Biochemist: How does a small protein grip a surface of greasy side chains and backbone hydrogen-bonding groups? That is the problem posed by this site on a Streptomyces ATP-grasp domain-containing protein.

The target: MSDPSRPRRILLVGPSVPLVRAAVSAGFQVWSLCDVRRRPPEELGALSERLLIADFGDEAALKTALDTAAAVGLHVNPPVAVRQLADPDAVQRLVRDNGLCPPGAVEDPAGHRYRVDTLSVHGMHHTVGITVETPYGLLHPAPLAGDTAATLRSVVTSLLDLAGYQYGPAHTLVLLTPRGPATIGCRAVVAEEPIPWLVRTAAERDLVADTFEVLAGRDVAPVRALRFAASVTLPDTWREEVRALPYVRHAVACERGRRGHAVLDADSPEEARERAHDIRRLAG

The starting 63-residue minibinder: MSKKEEKIERLEKIAEKWQKNGKLKFFAKIENTIYLIFEDEEAMEEFIENGGFELILEIIREE

Folding the sequences together gives this model.
Amino acid sequence: MSDPSRPRRILLVGPSVPLVRAAVSAGFQVWSLCDVRRRPPEELGALSERLLIADFGDEAALKTALDTAAAVGLHVNPPVAVRQLADPDAVQRLVRDNGLCPPGAVEDPAGHRYRVDTLSVHGMHHTVGITVETPYGLLHPAPLAGDTAATLRSVVTSLLDLAGYQYGPAHTLVLLTPRGPATIGCRAVVAEEPIPWLVRTAAERDLVADTFEVLAGRDVAPVRALRFAASVTLPDTWREEVRALPYVRHAVACERGRRGHAVLDADSPEEARERAHDIRRLAG
Amino acid sequence: MSKKEEKIERLEKIAEKWQKNGKLKFFAKIENTIYLIFEDEEAMEEFIENGGFELILEIIREE
């Protein structure tokens, strides 16, 4: 148990200003380590208790380190827990041995893929979002009946309990089939974009800020969607008029082999699909 | 063993070593940022004095 009079220290390697601000707001004293080749914004130095400069080398090396850090996971969790979650075979054994997956469900081609995001504190797992994969991209929240959403939450929290996961974010990929849900992957990370933008758009919540709150040992309020948000995968080149559409809240260009995307809001899954179609038509 | 698998093993060893002494609470990724959370300022200073930055940067730079 940490002493409340001794604020926690966090070292951020290569952070953005919004990330530093989120950590500071959660009560961390932030040291930021920045690449000598990238001039840090002035605000980043003002927010950080200390700013450190180093030579990171090339971006390929940094990307490898980021992927490795995602696989290593969180240190207050037992190392076994993080390794089990990152190993698809270990996940399948935990799920099967504990009755959390019908036989053969993982191989069912009729299944729909869901991404379940959780934040954990003191071994209590809070679902902060369920997102569904669609032909156009992602839709959040997933338009699920309450009992189906509860089933997805229960499978994920049971997996995390069985693994012994205690603190931090988890992103779990679940295949929902007619025979039941099947967990096909889990990582101890905050969901990558566009999911944080979808949560911000649909629920007016900052998933990154909430992550720092649980890492600081505090609970987070339930996340309640006010609307739907969807991401739409864009071609490598697309018309900037996409940004001018009144329901487009964010758009990102393609970069380094990753396709760009646009984020829209909508009042229904059907409206989201129609707007996604319009975006793709306009994009070219 | 691939170079990527070797880097993962090295980072796991770092995590286990510092976790054992109770001074490093978290070592993970958020967005495009690696974060390390320490019990207190003394633990972070000790990590730096023991070449922790240089080791992480060495792993980042390794090909």

Structural biologist: The binder pairs its second strand with the target's Arg9 to Val13 strand, and its helices cover neighbouring side chains. All structures and outcomes here are computed, not measured. Each variant is compared with the template, the best design so far.

Biochemist: What's the binding outcome of L11M+I37Q+L57R?

Structural biologist: A large predicted reduction, with no reliable complex. The binder's helical Leu11 touches target Thr68, its Leu57 meets Ala54 and Phe56, and its second-strand Ile37 lies against Arg8, Ile10, Phe28 and Leu215. Glutamine and arginine plausibly suit these mostly greasy patches poorly, but no edit is isolated.

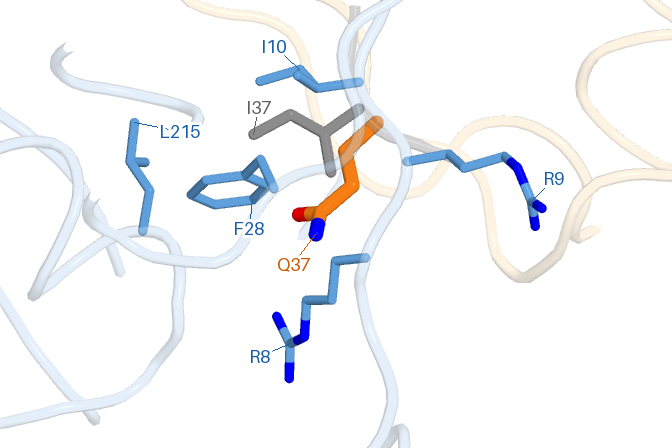
I37Q near target Ile10, Phe28 and Leu215, with the old side chain gray, the new orange and target residues blue. Each close-up shows one of several predicted models, with close polar atoms joined by dashes; the text goes by what most predictions agree on, which may be fewer bonds.

Biochemist: Does binding get worse or better with N32T+R61K?

Structural biologist: Much worse, most likely: the model finds no convincing placement. Binder Asn32, in a loop, only grazes the target, while Arg61 in the third helix hydrogen-bonds to target Asp55's backbone. Shorter lysine may miss that bond, or threonine may distort the turn.

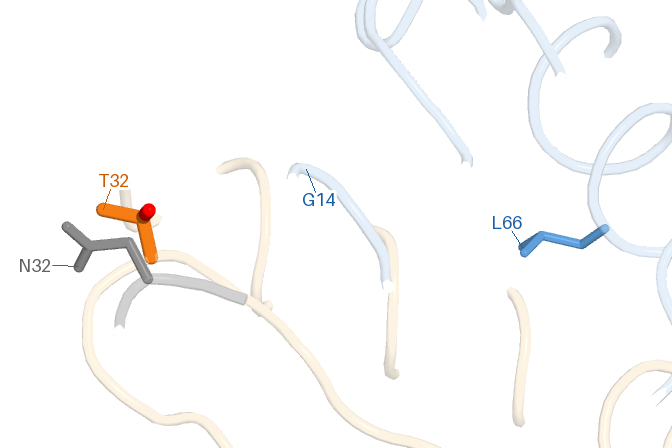
N32T beside target Gly14 and Leu66.

Biochemist: Sort I30L+I37Y: stronger binder, weaker binder, or no change.

Structural biologist: Much weaker in prediction, with no dependable pose. Binder Ile30, on the first strand, nestles among target Leu19, Val190, Val208, Thr211 and Phe212. Leucine branches differently and tyrosine at 37 is bulkier, so either could spoil a close fit.

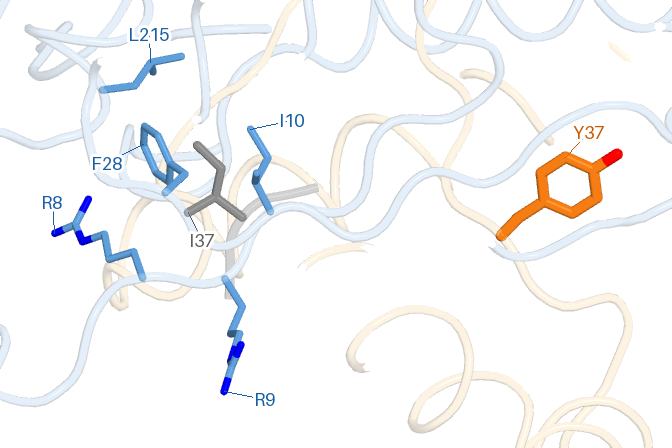
I37Y overlaid on the template's pose, near target Ile10, Phe28 and Leu215.

Biochemist: What comes of I8S+I37T?

Structural biologist: A large predicted reduction, leaving the pose uncertain. Binder Ile8, in the first helix, rests against target Thr68. Both edits trade hydrocarbon for a smaller, hydroxyl-bearing side chain, probably weakening hydrophobic contact.

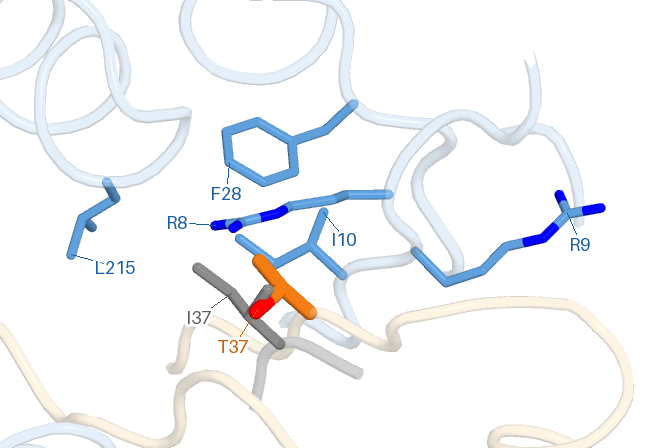
I37T overlaid on the template's pose, near target Ile10, Phe28 and Leu215.

Biochemist: Worse or better with E12Q+I48V?

Structural biologist: Better, most likely, and it becomes the template. In the binder's first helix, Glu12 only brushes target Val72 and Arg83, whereas Gln12 settles against Val72, perhaps because a neutral group is easier to bury. In its second helix, Val48 loses most of isoleucine's contact with target Trp31. Their separate effects are unknown.

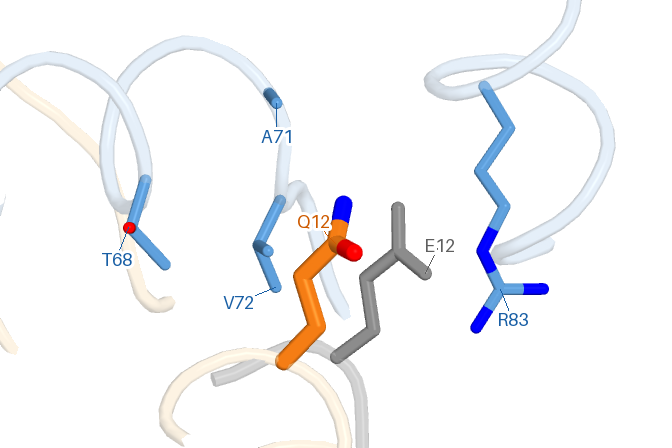
E12Q near target Ala71, Val72 and Arg83.

Biochemist: Stronger, weaker or unchanged for V48L+E63N?

Structural biologist: Stronger in prediction, so both edits carry forward. The longer Leu48 restores contact with target Trp31. At the binder's tail, Glu63 has no steady partner, while Asn63 meets target Thr64 and Ala65. Binder Lys29 also gains a salt bridge to target Asp67, so the benefit may be shared.

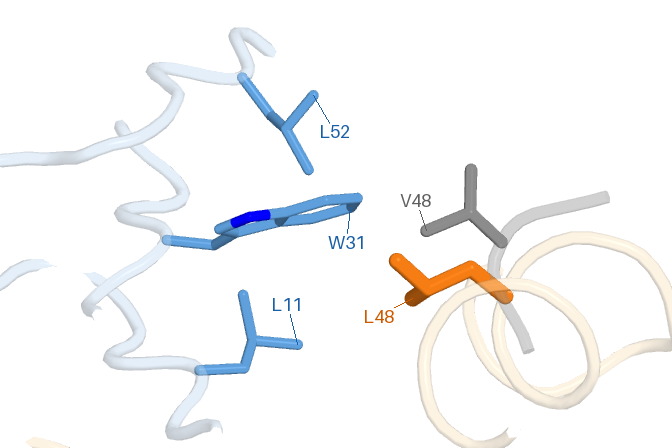
V48L near target Leu11, Trp31 and Leu52.

Biochemist: What's the outcome of K25L+F26P?

Structural biologist: A large predicted reduction, without a credible complex. On the binder's first strand, Lys25 makes a backbone hydrogen bond with target Val76, and Phe26 contacts His75, Tyr167 and Leu215. Proline removes the aromatic ring and an amide hydrogen, so I suspect it, though K25L may contribute.

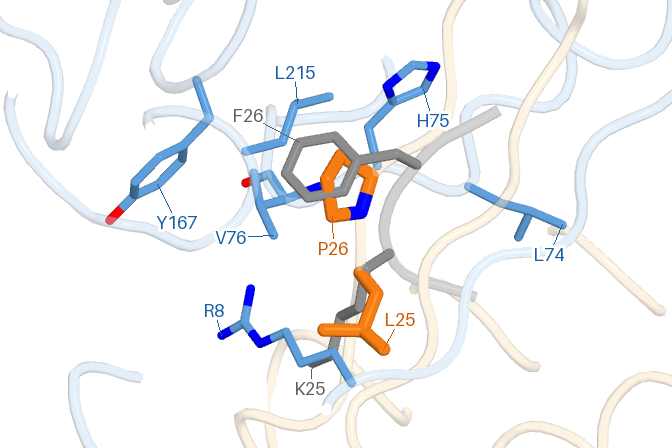
K25L+F26P near target His75, Val76, Tyr167 and Leu215.

Biochemist: Does L36A+M44I make binding worse or better?

Structural biologist: Much worse, most likely, and the binder's position is unresolved. Its second-strand Leu36 meets target Leu11 through both backbone and side chain, and its helical Met44 lies against Arg9 and Trp31. Alanine removes bulk, while isoleucine is less adaptable than methionine.

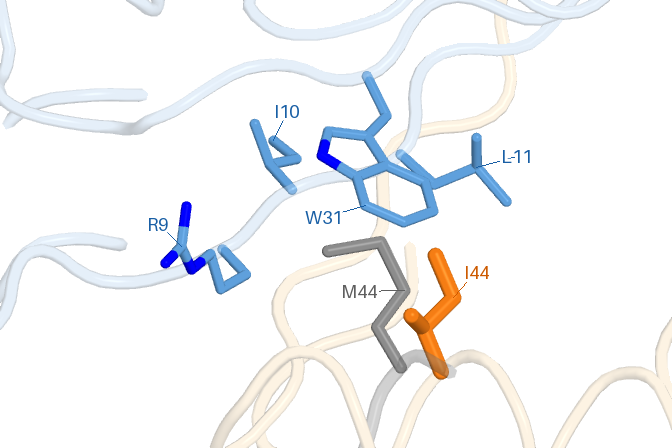
M44I overlaid on the template's pose, near target Arg9 and Trp31.

Biochemist: Which bin for Y35I+L36P: stronger, weaker or unchanged?

Structural biologist: Much weaker in prediction, with no trustworthy pose. Binder Tyr35 covers target Ile10 and Leu215, and isoleucine offers less surface. Proline at 36 cannot donate a backbone hydrogen bond, which probably disrupts strand pairing at target Leu11.

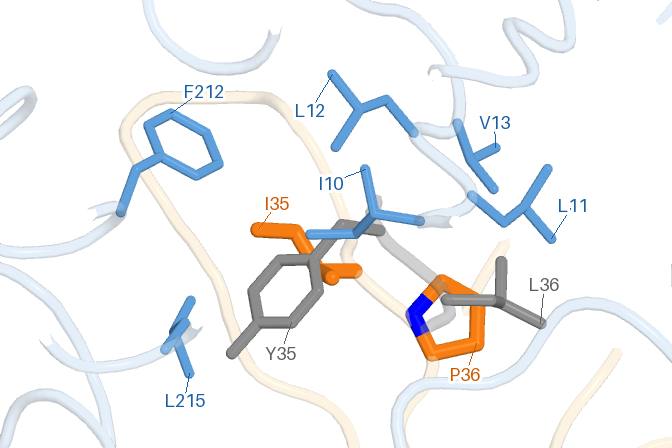
Y35I+L36P near target Ile10, Leu11 and Leu215.

Biochemist: What about L36A alone?

Structural biologist: A large predicted reduction. Ala36 keeps the backbone bond to target Leu11 but loses the side-chain contact, and binder Ile34 loses target Leu62. Strand pairing apparently needs hydrophobic support here. This edit could by itself account for the L36A+M44I result.

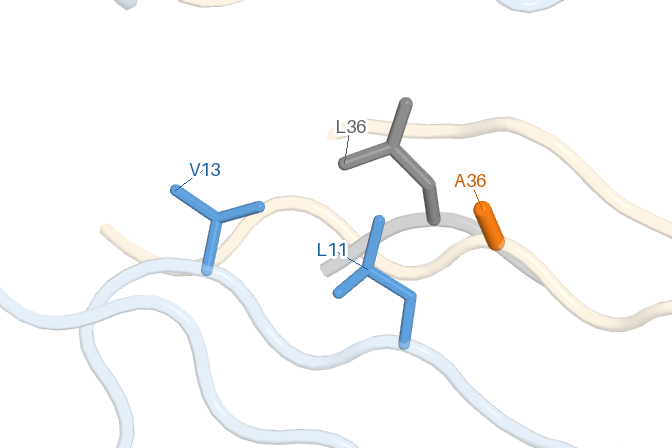
L36A beside target Leu11 and Val13.

Biochemist: Worse or better with A28G+M44I?

Structural biologist: Much worse, most likely. Position 28, on the binder's first strand, scarcely reaches the target as either residue, and Ile44 retains target Arg9 and Trp31. Those contacts don't explain the drop, although the binder's first helix loses contacts with target Ala71 and Leu74.

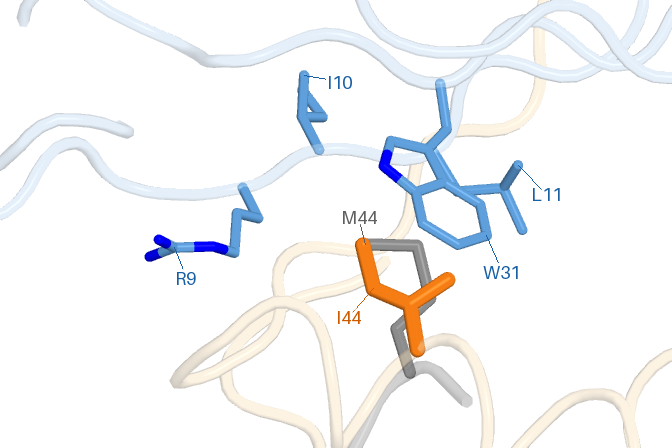
M44I near target Arg9 and Trp31.

Biochemist: Sort F38L: stronger, weaker or no change.

Structural biologist: Much weaker in prediction, with no settled complex. Second-strand Phe38 makes a backbone hydrogen bond to target Arg9, which leucine could also make, so the contacts offer no explanation. The ring may support the binder's own fold.

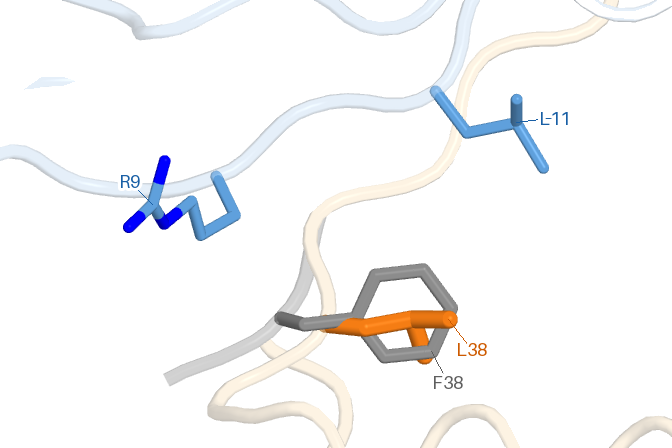
F38L overlaid on the template's pose, near target Arg9 and Leu11.

Biochemist: What's the outcome of Q12A+A15L+A28G?

Structural biologist: A predicted improvement, giving a new template. In the binder's first helix, Gln12 gives up target Val72 and a hydrogen bond to Ala71's backbone, and Ala12 meets His75 instead. Position 15 moves from target Leu74 to Val72 and Val76, where leucine's larger greasy surface plausibly helps. Gly28 makes little contact. Its tolerance here casts suspicion on M44I in the earlier pair, without proving it.

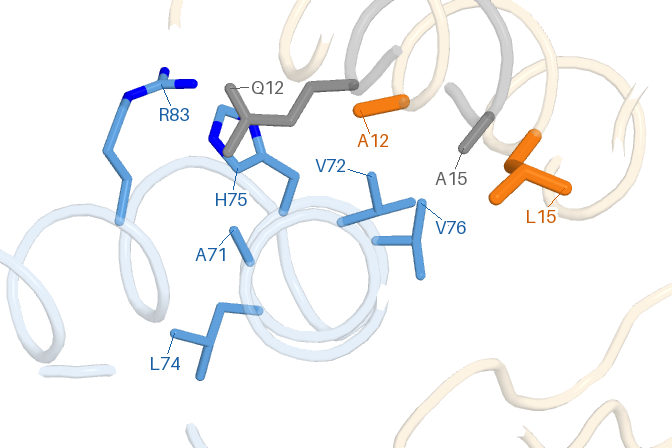
Q12A+A15L near target Val72, His75 and Val76.

Biochemist: Does binding get worse or better with F53L?

Structural biologist: Better, most likely, and it is kept. Both residues, in the binder's third helix, contact target Leu33. Binder Leu57 now regains target Ala54 and Phe56, and Ile34 regains Leu62, though Thr33 loses a hydrogen bond to Gly14. The smaller side chain may let the helix seat better.

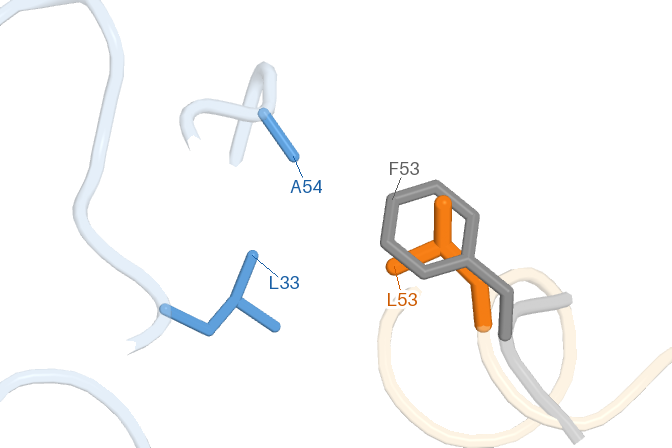
F53L beside target Leu33 and Ala54.

Biochemist: Stronger, weaker or unchanged for F27L+E41Y?

Structural biologist: Weaker in prediction. The binder's first-strand Phe27 spreads over target Ala69, Val72, Gly73 and Val76, a surface leucine only skims. In the second helix, Tyr41 still touches target Arg9 but loses glutamate's salt bridge to it and the contact with Trp31. Either loss could matter.

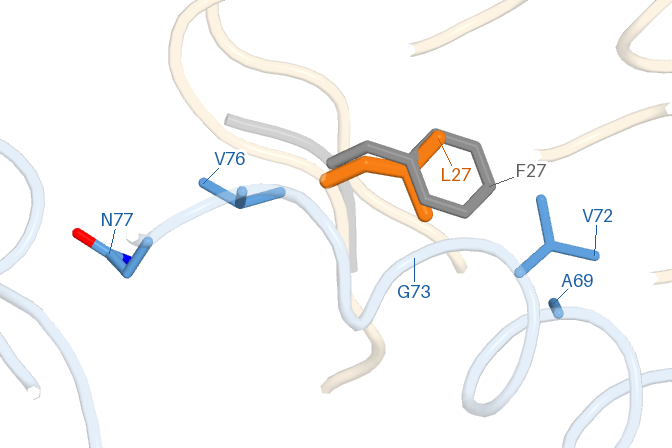
F27L near target Ala69, Val72, Gly73 and Val76.

Biochemist: And the outcome of L53I?

Structural biologist: No meaningful predicted shift, so the template keeps leucine. Isoleucine maintains contact with target Leu33, which binder Ile56 now also touches. Either aliphatic shape seems to fit.

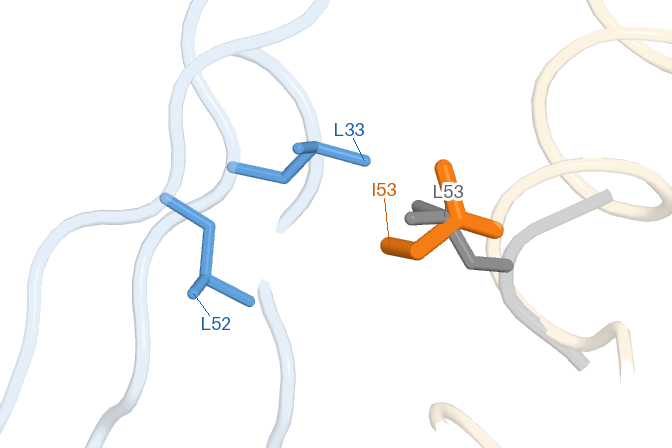
L53I near target Leu33 and Leu52.

Biochemist: Which design is best overall?

Structural biologist: The one carrying E12A+A15L+A28G+I48L+F53L+E63N. It is predicted to bind far better than the start, with a confidently modelled interface.

Its sequence: MSKKEEKIERLAKILEKWQKNGKLKFFGKIENTIYLIFEDEEAMEEFLENGGLELILEIIREN

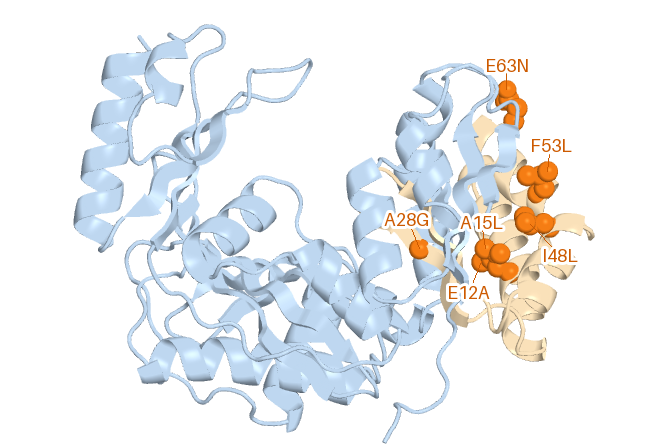
The final complex, target pale blue and binder pale orange, with side chains that differ from the start as orange spheres.

Biochemist: What does this target want from a binder?

Structural biologist: The predictions favor a paired strand surrounded by well-fitted hydrophobic side chains. Binder Ile34, Leu36 and Phe38 hydrogen-bond to the backbone of target Val13, Leu11 and Arg9, and single edits support keeping leucine's bulk at 36 and the ring at 38. Position 53 does better with leucine or isoleucine than phenylalanine.

Evidence elsewhere comes from combined edits. It favors isoleucine at binder positions 30 and 37 for the target's greasy patches, and aromatics at 26, 27 and 35. Ala12 and Leu15 suit the target's surface from Val72 to Val76, while Met44 and Leu48 cover its Trp31. Binder Glu41 and Arg61 supply polar links to target Arg9 and Asp55. The predictions argue against prolines in the strands, polar replacements on hydrophobic patches, and assuming that a conservative swap is harmless.